Scientist: The target is a SnoaL-like domain-containing protein from Sorangium cellulosum: MDVKEPHQMNAIFADAFNAGDLDRIMALYEPGAVLAPAPGQRAAGAPAIREAIGALLALRGRMASKNNYCMQAGDIALLQGEWRLSFVGPDGEEVTETARSAEVVRRQPDGTWRYVLDHPAGDDTPR

The starting nanobody, numbered sequentially along its chain, is: QVQLQESGGGLVQAGGSLRLSCAASGNIFILYYMGWYRQAPGKEREFVAAIFIVETVLYADSVKGRFTISRDNAKNTVYLQMNSLKPEDTAVYYCASNAPDYWGQGTQVTVSS

The two are predicted to dock like this:
């Protein structure tokens, strides 16, 4: 699925996540993108991002995500998402985590949009 | 790959306290949660506590109110503060992460009467 509007990125990510479709998720990132999967951690570039997303998919969780705002300047947009991830935890009970994300996305030559920076816990203070 | 290294085990009298540490190294950006399991002789390994990315914490019922899990993200280290220890807490304590796919070597905790 081509992402033609930047405000759609986080919902399309959640759909691909819920489908367990790693290749579809990876297509949403630029090859040189940076993902901050946890406070103080960076996965830079496609191989590292694929590894981080693969580990997250292995939780077999379900994600809901909506976009709170989209601030676009030309080919660059700043997004804030709000996401919920539910999965079966180590005690056998359902765990739900929620956070607000921050993302920078860029319009590609073909008019589609991709993540450049993805910060899932975007309202946390970095350490 | 990810390496987990426990420390802080030992011998303590009932009612005492210990703090376990688990330092993570390697491709730690793949870790979604870290936690502790324990195994007493002749028993199956059992869940003790876990801490997640947004600091949601889980505890086994047998340790609630006595054990506290916490994380220092700058050191990539998870701690288990164990208070009011009982002889029944005697076990090898293992740090583990994710599914769990990654395990430490274990640290012995012995609680004497």
């Amino acid at each position: 699925m081509d992402v033609k509007e930047p405000h759609q990125m986080n919902a399309i990510f959640a759909d691909a996540f819920n489908a367990g479709d790693l290749d579809r998720i990876m297509a949403l990132y630029e090859p040189g993108a940076v993902l901050a999967p946890a406070p103080g951690q960076r996965a830079a570039g496609a191989p590292a991002i694929r590894e981080a997303i693969g580990a997250l998919l292995a939780l077999r969780g379900r994600m809901a995500s909506k976009n709170n705002y989209c601030m676009q300047a030309g080919d660059i947009a700043l997004l804030q998402g709000e996401w919920r991830l539910s999965f079966v935890g180590p005690d056998g009970e359902e765990v739900t985590e929620t956070a607000r994300s921050a993302e920078v996305v860029r319009r590609q030559p073909d008019g589609t949009w991709r993540y450049v920076l993805d910060h899932p816990a975007g309202d946390d203070t970095p350490r | 790959q990810v390496q987990l290294q426990e420390s802080g085990g030992g011998l303590v009298q009932a009612g005492g306290s210990l703090r376990l540490s688990c330092a993570a190294s390697g491709n730690i950006f793949i870790l979604y949660y870290m936690g502790w399991y324990r195994q007493a002789p002749g028993k199956e390994r059992e869940f003790v506590a876990a801490i997640f990315i947004v600091e949601t914490v889980l505890y086994a019922d047998s340790v609630k109110g006595r054990f506290t899990i916490s994380r220092d993200n700058a050191k990539n280290t998870v701690y288990l503060q164990m208070n009011s220890l009982k002889p029944e807490d005697t076990a090898v304590y293992y740090c583990a992460s994710n599914a769990p796919d990654y395990w430490g070597q274990g640290t012995q905790v012995t609680v004497s009467s």

Colleague: All structures and binding outcomes here are computed predictions, not measurements.

Scientist: What does F52→E do? This CDR2 phenylalanine rests against target F87, P90, V95 and E97.

Colleague: Predicted binding is far weaker, and no reliable pose emerges. Glutamate probably suits neither the hydrophobic patch nor the like charge of target E97. The starting design remains our template.

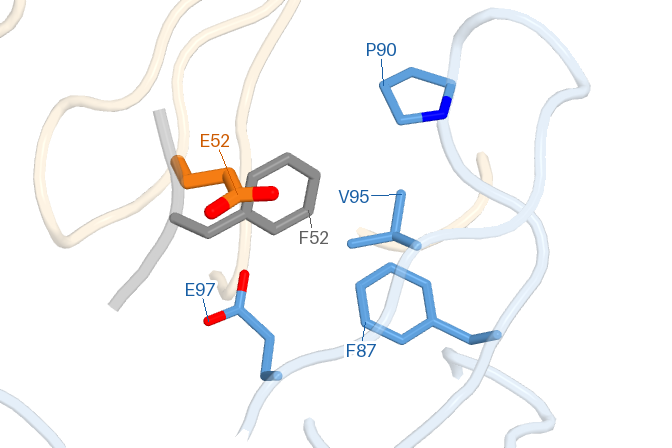
F52→E beside target F87, P90, V95 and E97, with the old side chain gray, the new one orange and target residues blue. These views use one predicted model apiece and draw its polar contacts as dashes; some don't hold up in repeat predictions, and the text doesn't count them.

Scientist: And A50→Y/V54→N? In CDR2, A50 grazes target P90, while V54 lies against target E97.

Colleague: This variant ranks much worse, with no dependable pose. Added bulk or lost hydrophobic contact could be responsible, but the swaps can't be separated.

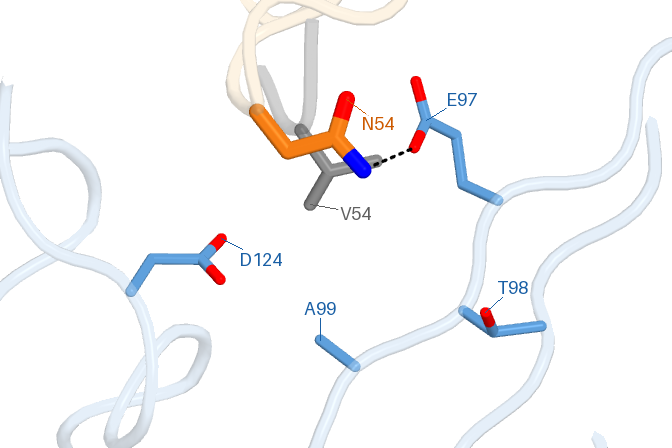
V54→N near target E97, T98, A99 and D124.

Scientist: What about Y32→V in CDR1? The tyrosine touches target L56, L59, L85, F87 and E97.

Colleague: It is superior by the score and becomes the template. Valine sits against target helix residues A55, L56 and L59, and the backbones of binder I53 and V54 gain hydrogen bonds to target E97. The smaller side chain may let CDR2 settle closer.

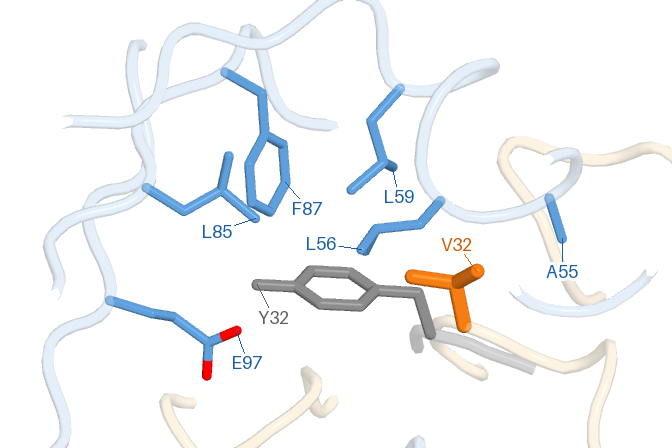
Y32→V among target A55, L56, L59, L85, F87 and E97.

Scientist: How does Y33→S/L58→P fare? Y33, in CDR1, meets target L59 and P90; L58, in CDR2, meets target P90 and D91.

Colleague: It is predicted to diminish binding sharply. Serine only brushes target L59, proline has no lasting contact, and binder V32 loses target L59. Proline might also distort its strand, though neither swap is isolated.

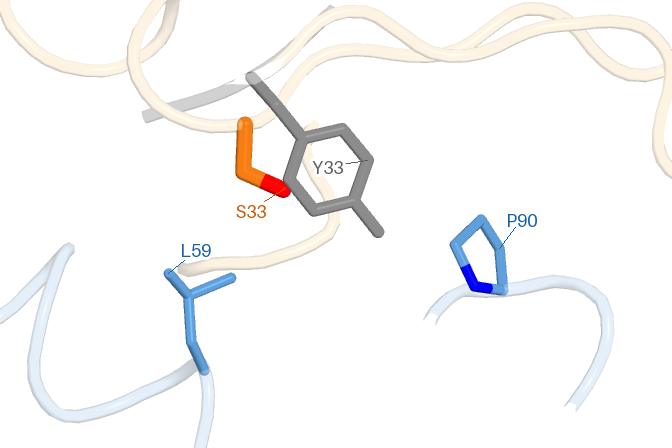
Y33→S near target L59 and P90.

Scientist: Take F29→Y/Y33→E. F29, in CDR1, lies against target A43 and A48, and Y33 against target L59 and P90.

Colleague: The pair ranks better, so both swaps enter the template. Y29 keeps those alanine contacts and hydrogen-bonds to target E51 and, through its backbone, to target Q41. E33 has no stable contact. The new hydroxyl plausibly helps, although the swaps share the credit.

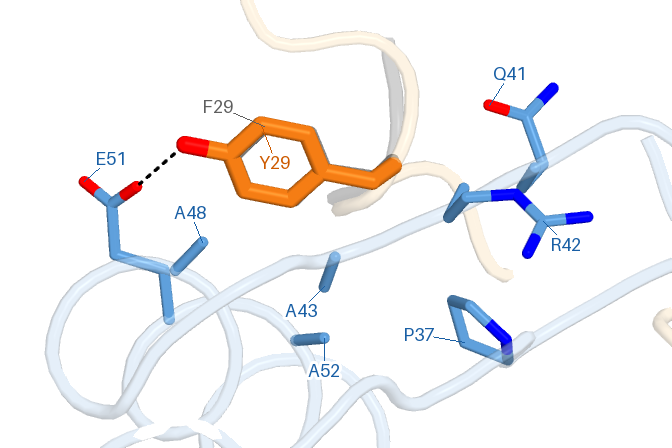
F29→Y among target Q41, A43, A48 and E51.

Scientist: What happens with I53→H/V54→Y? I53 touches target A38 and L56, V54 touches target W83 and E97, and both backbones bond to target E97.

Colleague: Predicted binding is weaker. Y54 reaches target P37 and A121, but H53 keeps only target A38, and binder T56 loses its hydrogen bonds to target E97. The two rings may disturb the loop's fit.

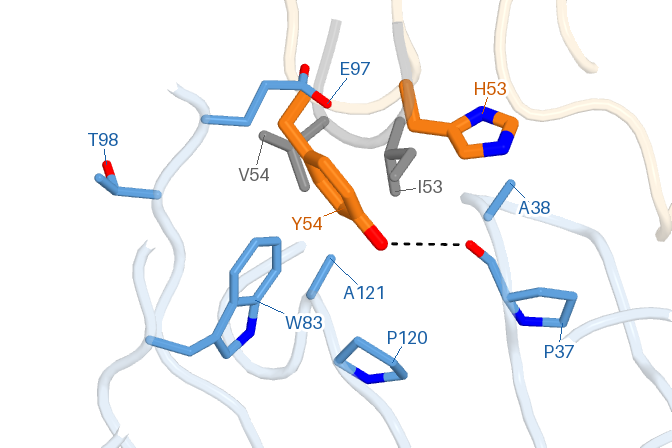
I53→H/V54→Y near target P37, A38, W83, E97 and A121.

Scientist: And I28→T/V54→M/V57→T? I28, in CDR1, leans on target Q41, and V54 on target W83 and E97. V57, in CDR2, has no regular partner.

Colleague: Together they are predicted to boost binding, and all three carry forward. T28 hydrogen-bonds to target Q41, M54 extends to target A99 and A121, and binder E55 gains a backbone bond to target E97. T57 stays uninvolved. A polar partner for the glutamine and a longer nonpolar chain could both contribute.

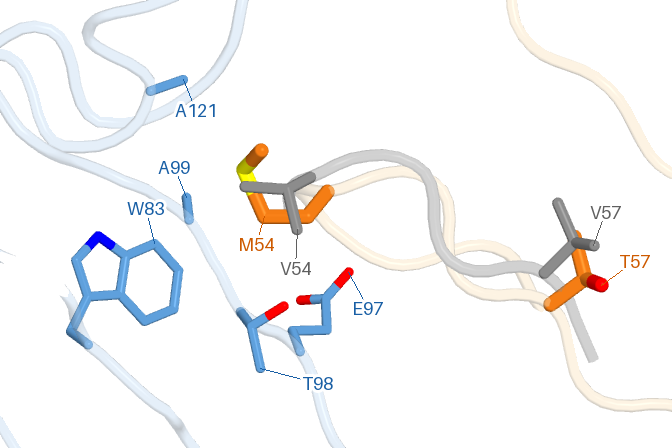
V54→M/V57→T with target W83, E97, A99 and A121.

Scientist: What of I53→M/E55→G? I53 touches target A38, and both CDR2 residues bond to target E97 through their backbones.

Colleague: This ranks better and becomes the template. Both bonds survive, M53 adds target L56, and binder Y29 picks up target R42. Methionine's reach may help, as may glycine's flexibility or the removal of a negative charge near target E97.

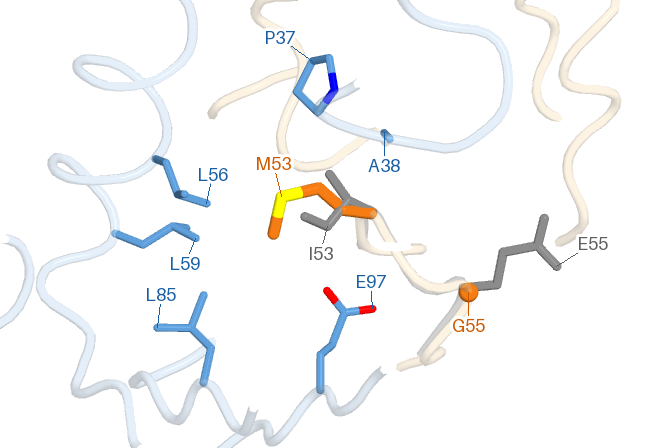
I53→M/E55→G near target A38, L56 and E97.

Scientist: Consider Y29→L. The tyrosine contacts target R42, A43, A48 and E51, with hydrogen bonds to target Q41 and E51.

Colleague: It is inferior by the score. Leucine touches just target Q41 and A43, without either bond, and binder T28 loses its bond to target Q41. Hydrophobicity alone seems insufficient here.

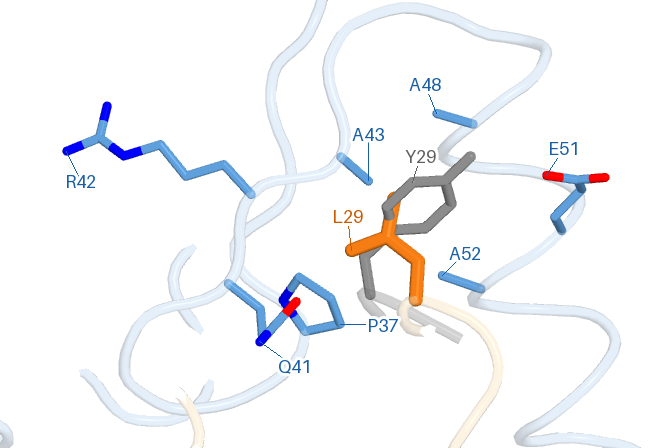
Y29→L among target Q41, A43, A48 and E51.

Scientist: And Y29→F/F52→K? Y29 bridges target Q41 and E51, while F52 covers target F87, V95 and E97.

Colleague: The variant ranks far worse, and its placement is unreliable. A hydroxyl disappears and a charge replaces a ring facing hydrophobic residues; either could matter.

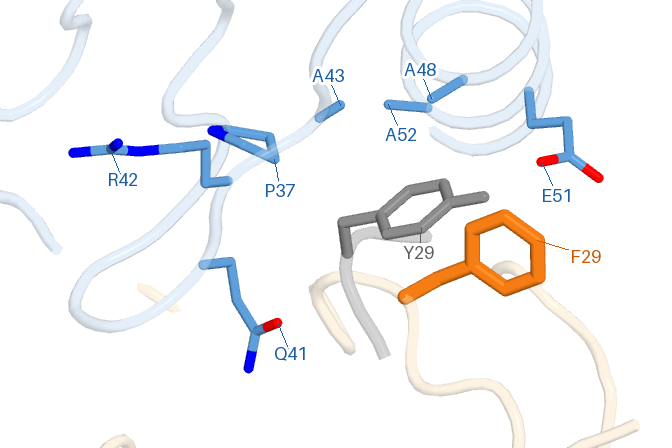
Y29→F overlaid on the template's pose, near target Q41, A43, A48 and E51.

Scientist: How about T28→D/Y29→G? Both old residues hydrogen-bond to target Q41, and Y29 also to target E51.

Colleague: These are predicted to diminish binding. D28 finds no consistent partner, and G29 scarcely reaches target E51. Binder L31 gains a backbone bond to target Q41, apparently too little to compensate.

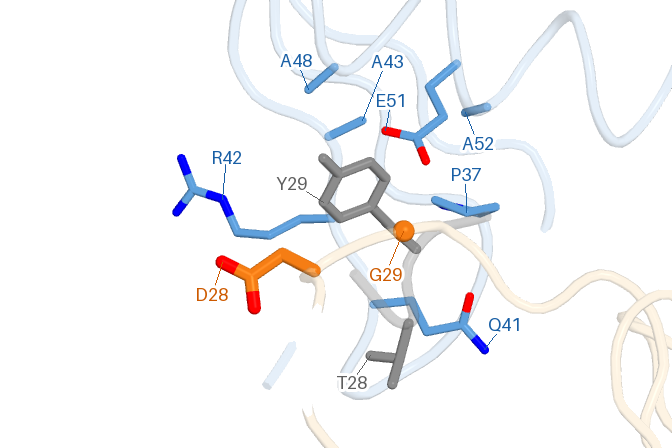
T28→D/Y29→G near target Q41, R42, A43 and E51.

Scientist: What does Y29→D/M54→R give? Y29 spans target Q41 to E51, and M54 lies on target W83, E97, A99 and A121.

Colleague: Much weaker predicted binding. R54 forms salt bridges with target D123 and D124 but leaves target W83. D29 bonds to the backbone of target R42 but abandons target A43, A48 and E51. The new polar contacts probably don't repay the lost packing.

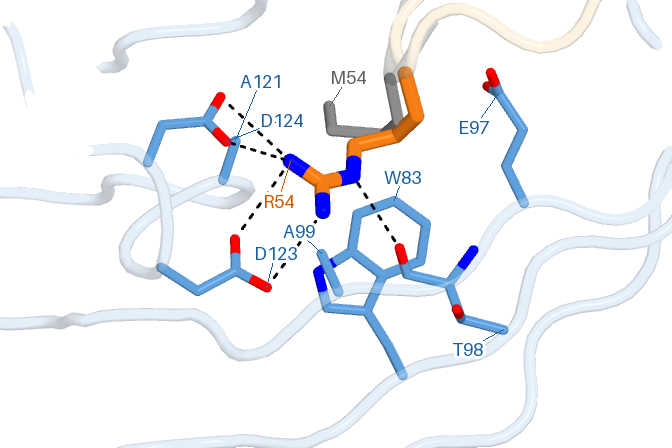
M54→R among target W83, E97, D123 and D124.

Scientist: And F52→K/M53→N/T56→N, all in CDR2? F52 touches target F87, V95 and E97, M53 touches target A38 and L56, and both M53 and T56 hydrogen-bond to target E97.

Colleague: That is greatly inferior by the score, and the pose moves. K52 bonds to the backbone of target T96, but the contacts with target F87, V95 and L56 vanish, as do those bonds to target E97. CDR2 likely loses much of its anchorage.

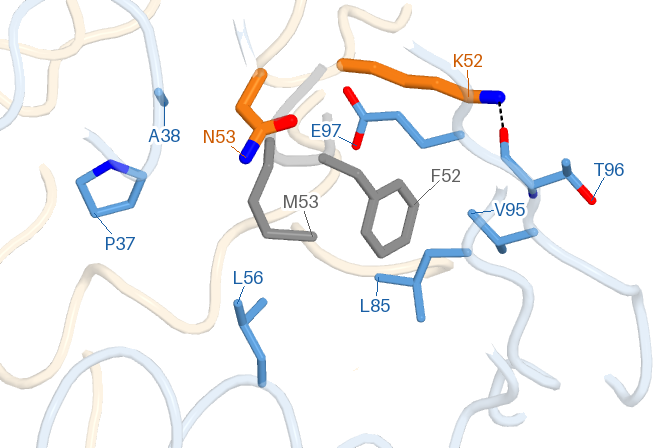
F52→K/M53→N near target A38, L56, V95, T96 and E97.

Scientist: What about Y29→F/Y59→Q? Y29 bonds to target Q41 and E51; Y59, in CDR2, only skims target D91.

Colleague: It ranks much worse. Neither new residue holds a contact, and binder T28 releases target Q41. The missing hydroxyl may matter, but phenylalanine packed here in earlier templates, so Y59→Q could share the blame.

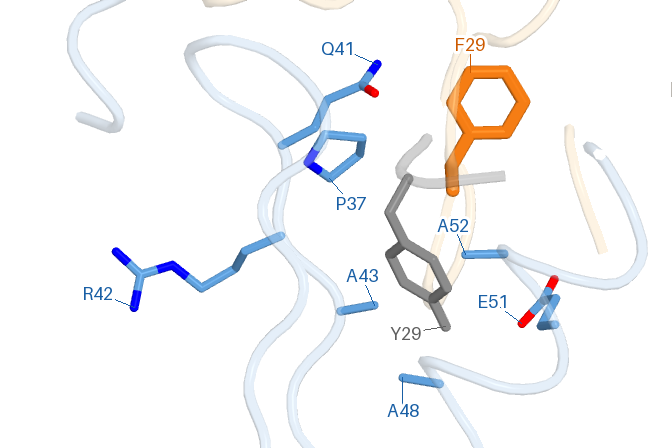
Y29→F beside target Q41, A43, A48 and E51.

Scientist: How does V32→W do? The valine nestles against target A55, L56 and L59.

Colleague: Predicted binding weakens. Tryptophan adds target P37 and A52, including a hydrogen bond to the latter's backbone, but gives up target L59, while binder M53 loses target A38. Since tyrosine also trails valine, large rings may crowd this spot.

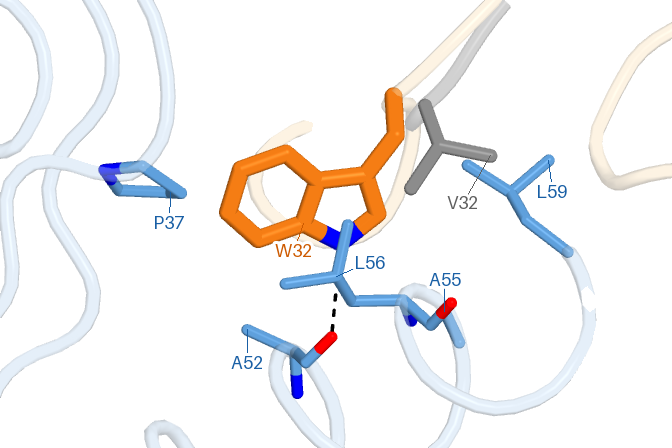
V32→W among target P37, A52, A55, L56 and L59.

Scientist: And F52→P, replacing the ring that rests on target F87, V95 and E97?

Colleague: It ranks worse, though less severely than the variants with a charge there. Proline keeps target F87 and E97 but loses V95, which binder L58 now touches. A small nonpolar ring seems only a partial substitute.

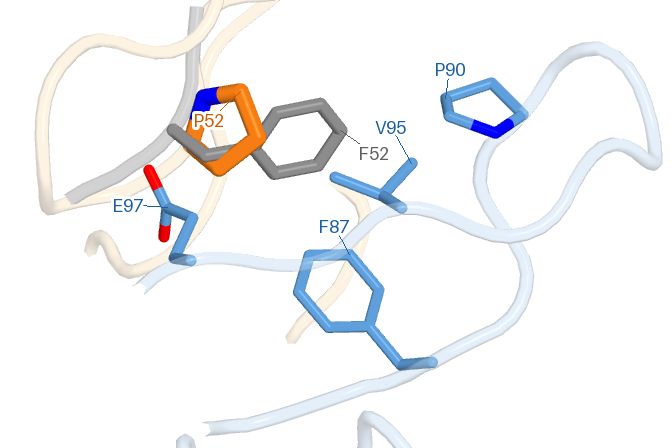
F52→P near target F87, P90, V95 and E97.

Scientist: Which design comes out best overall?

Colleague: The template carrying I28→T/F29→Y/Y32→V/Y33→E/I53→M/V54→M/E55→G/V57→T. It ranks far better than the start, with a confidently predicted interface.

Its sequence is: QVQLQESGGGLVQAGGSLRLSCAASGNTYILVEMGWYRQAPGKEREFVAAIFMMGTTLYADSVKGRFTISRDNAKNTVYLQMNSLKPEDTAVYYCASNAPDYWGQGTQVTVSS

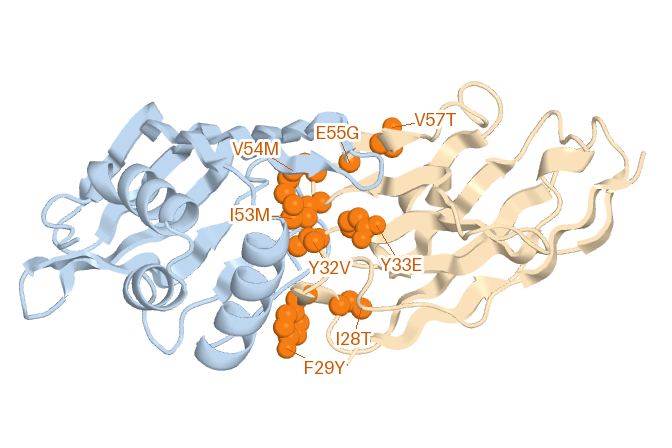
The final complex, with the target pale blue, the binder pale orange and side chains that differ from the start as orange spheres.

Scientist: So what does this target want from a binder?

Colleague: In CDR1, the predictions favor tyrosine at 29, lying over target A43 and A48 and bonding to target Q41 and E51, and a compact hydrophobic residue at 32 against target A55, L56 and L59. Threonine at 28 offers target Q41 another hydrogen bond.

In CDR2, they favor phenylalanine at 52 against target F87 and V95, and flexible nonpolar chains at 53 and 54, reaching target L56 and W83 respectively. The backbone of binder residues 53 to 56, along with the T56 side chain, hydrogen-bonds to target E97. Support for 28, 53, 54 and 56 comes only from combined swaps.

They disfavor charge at binder position 52, bulky aromatics at 32, replacing Y29, and trading nonpolar packing or the bonds to target E97 for new polar contacts elsewhere.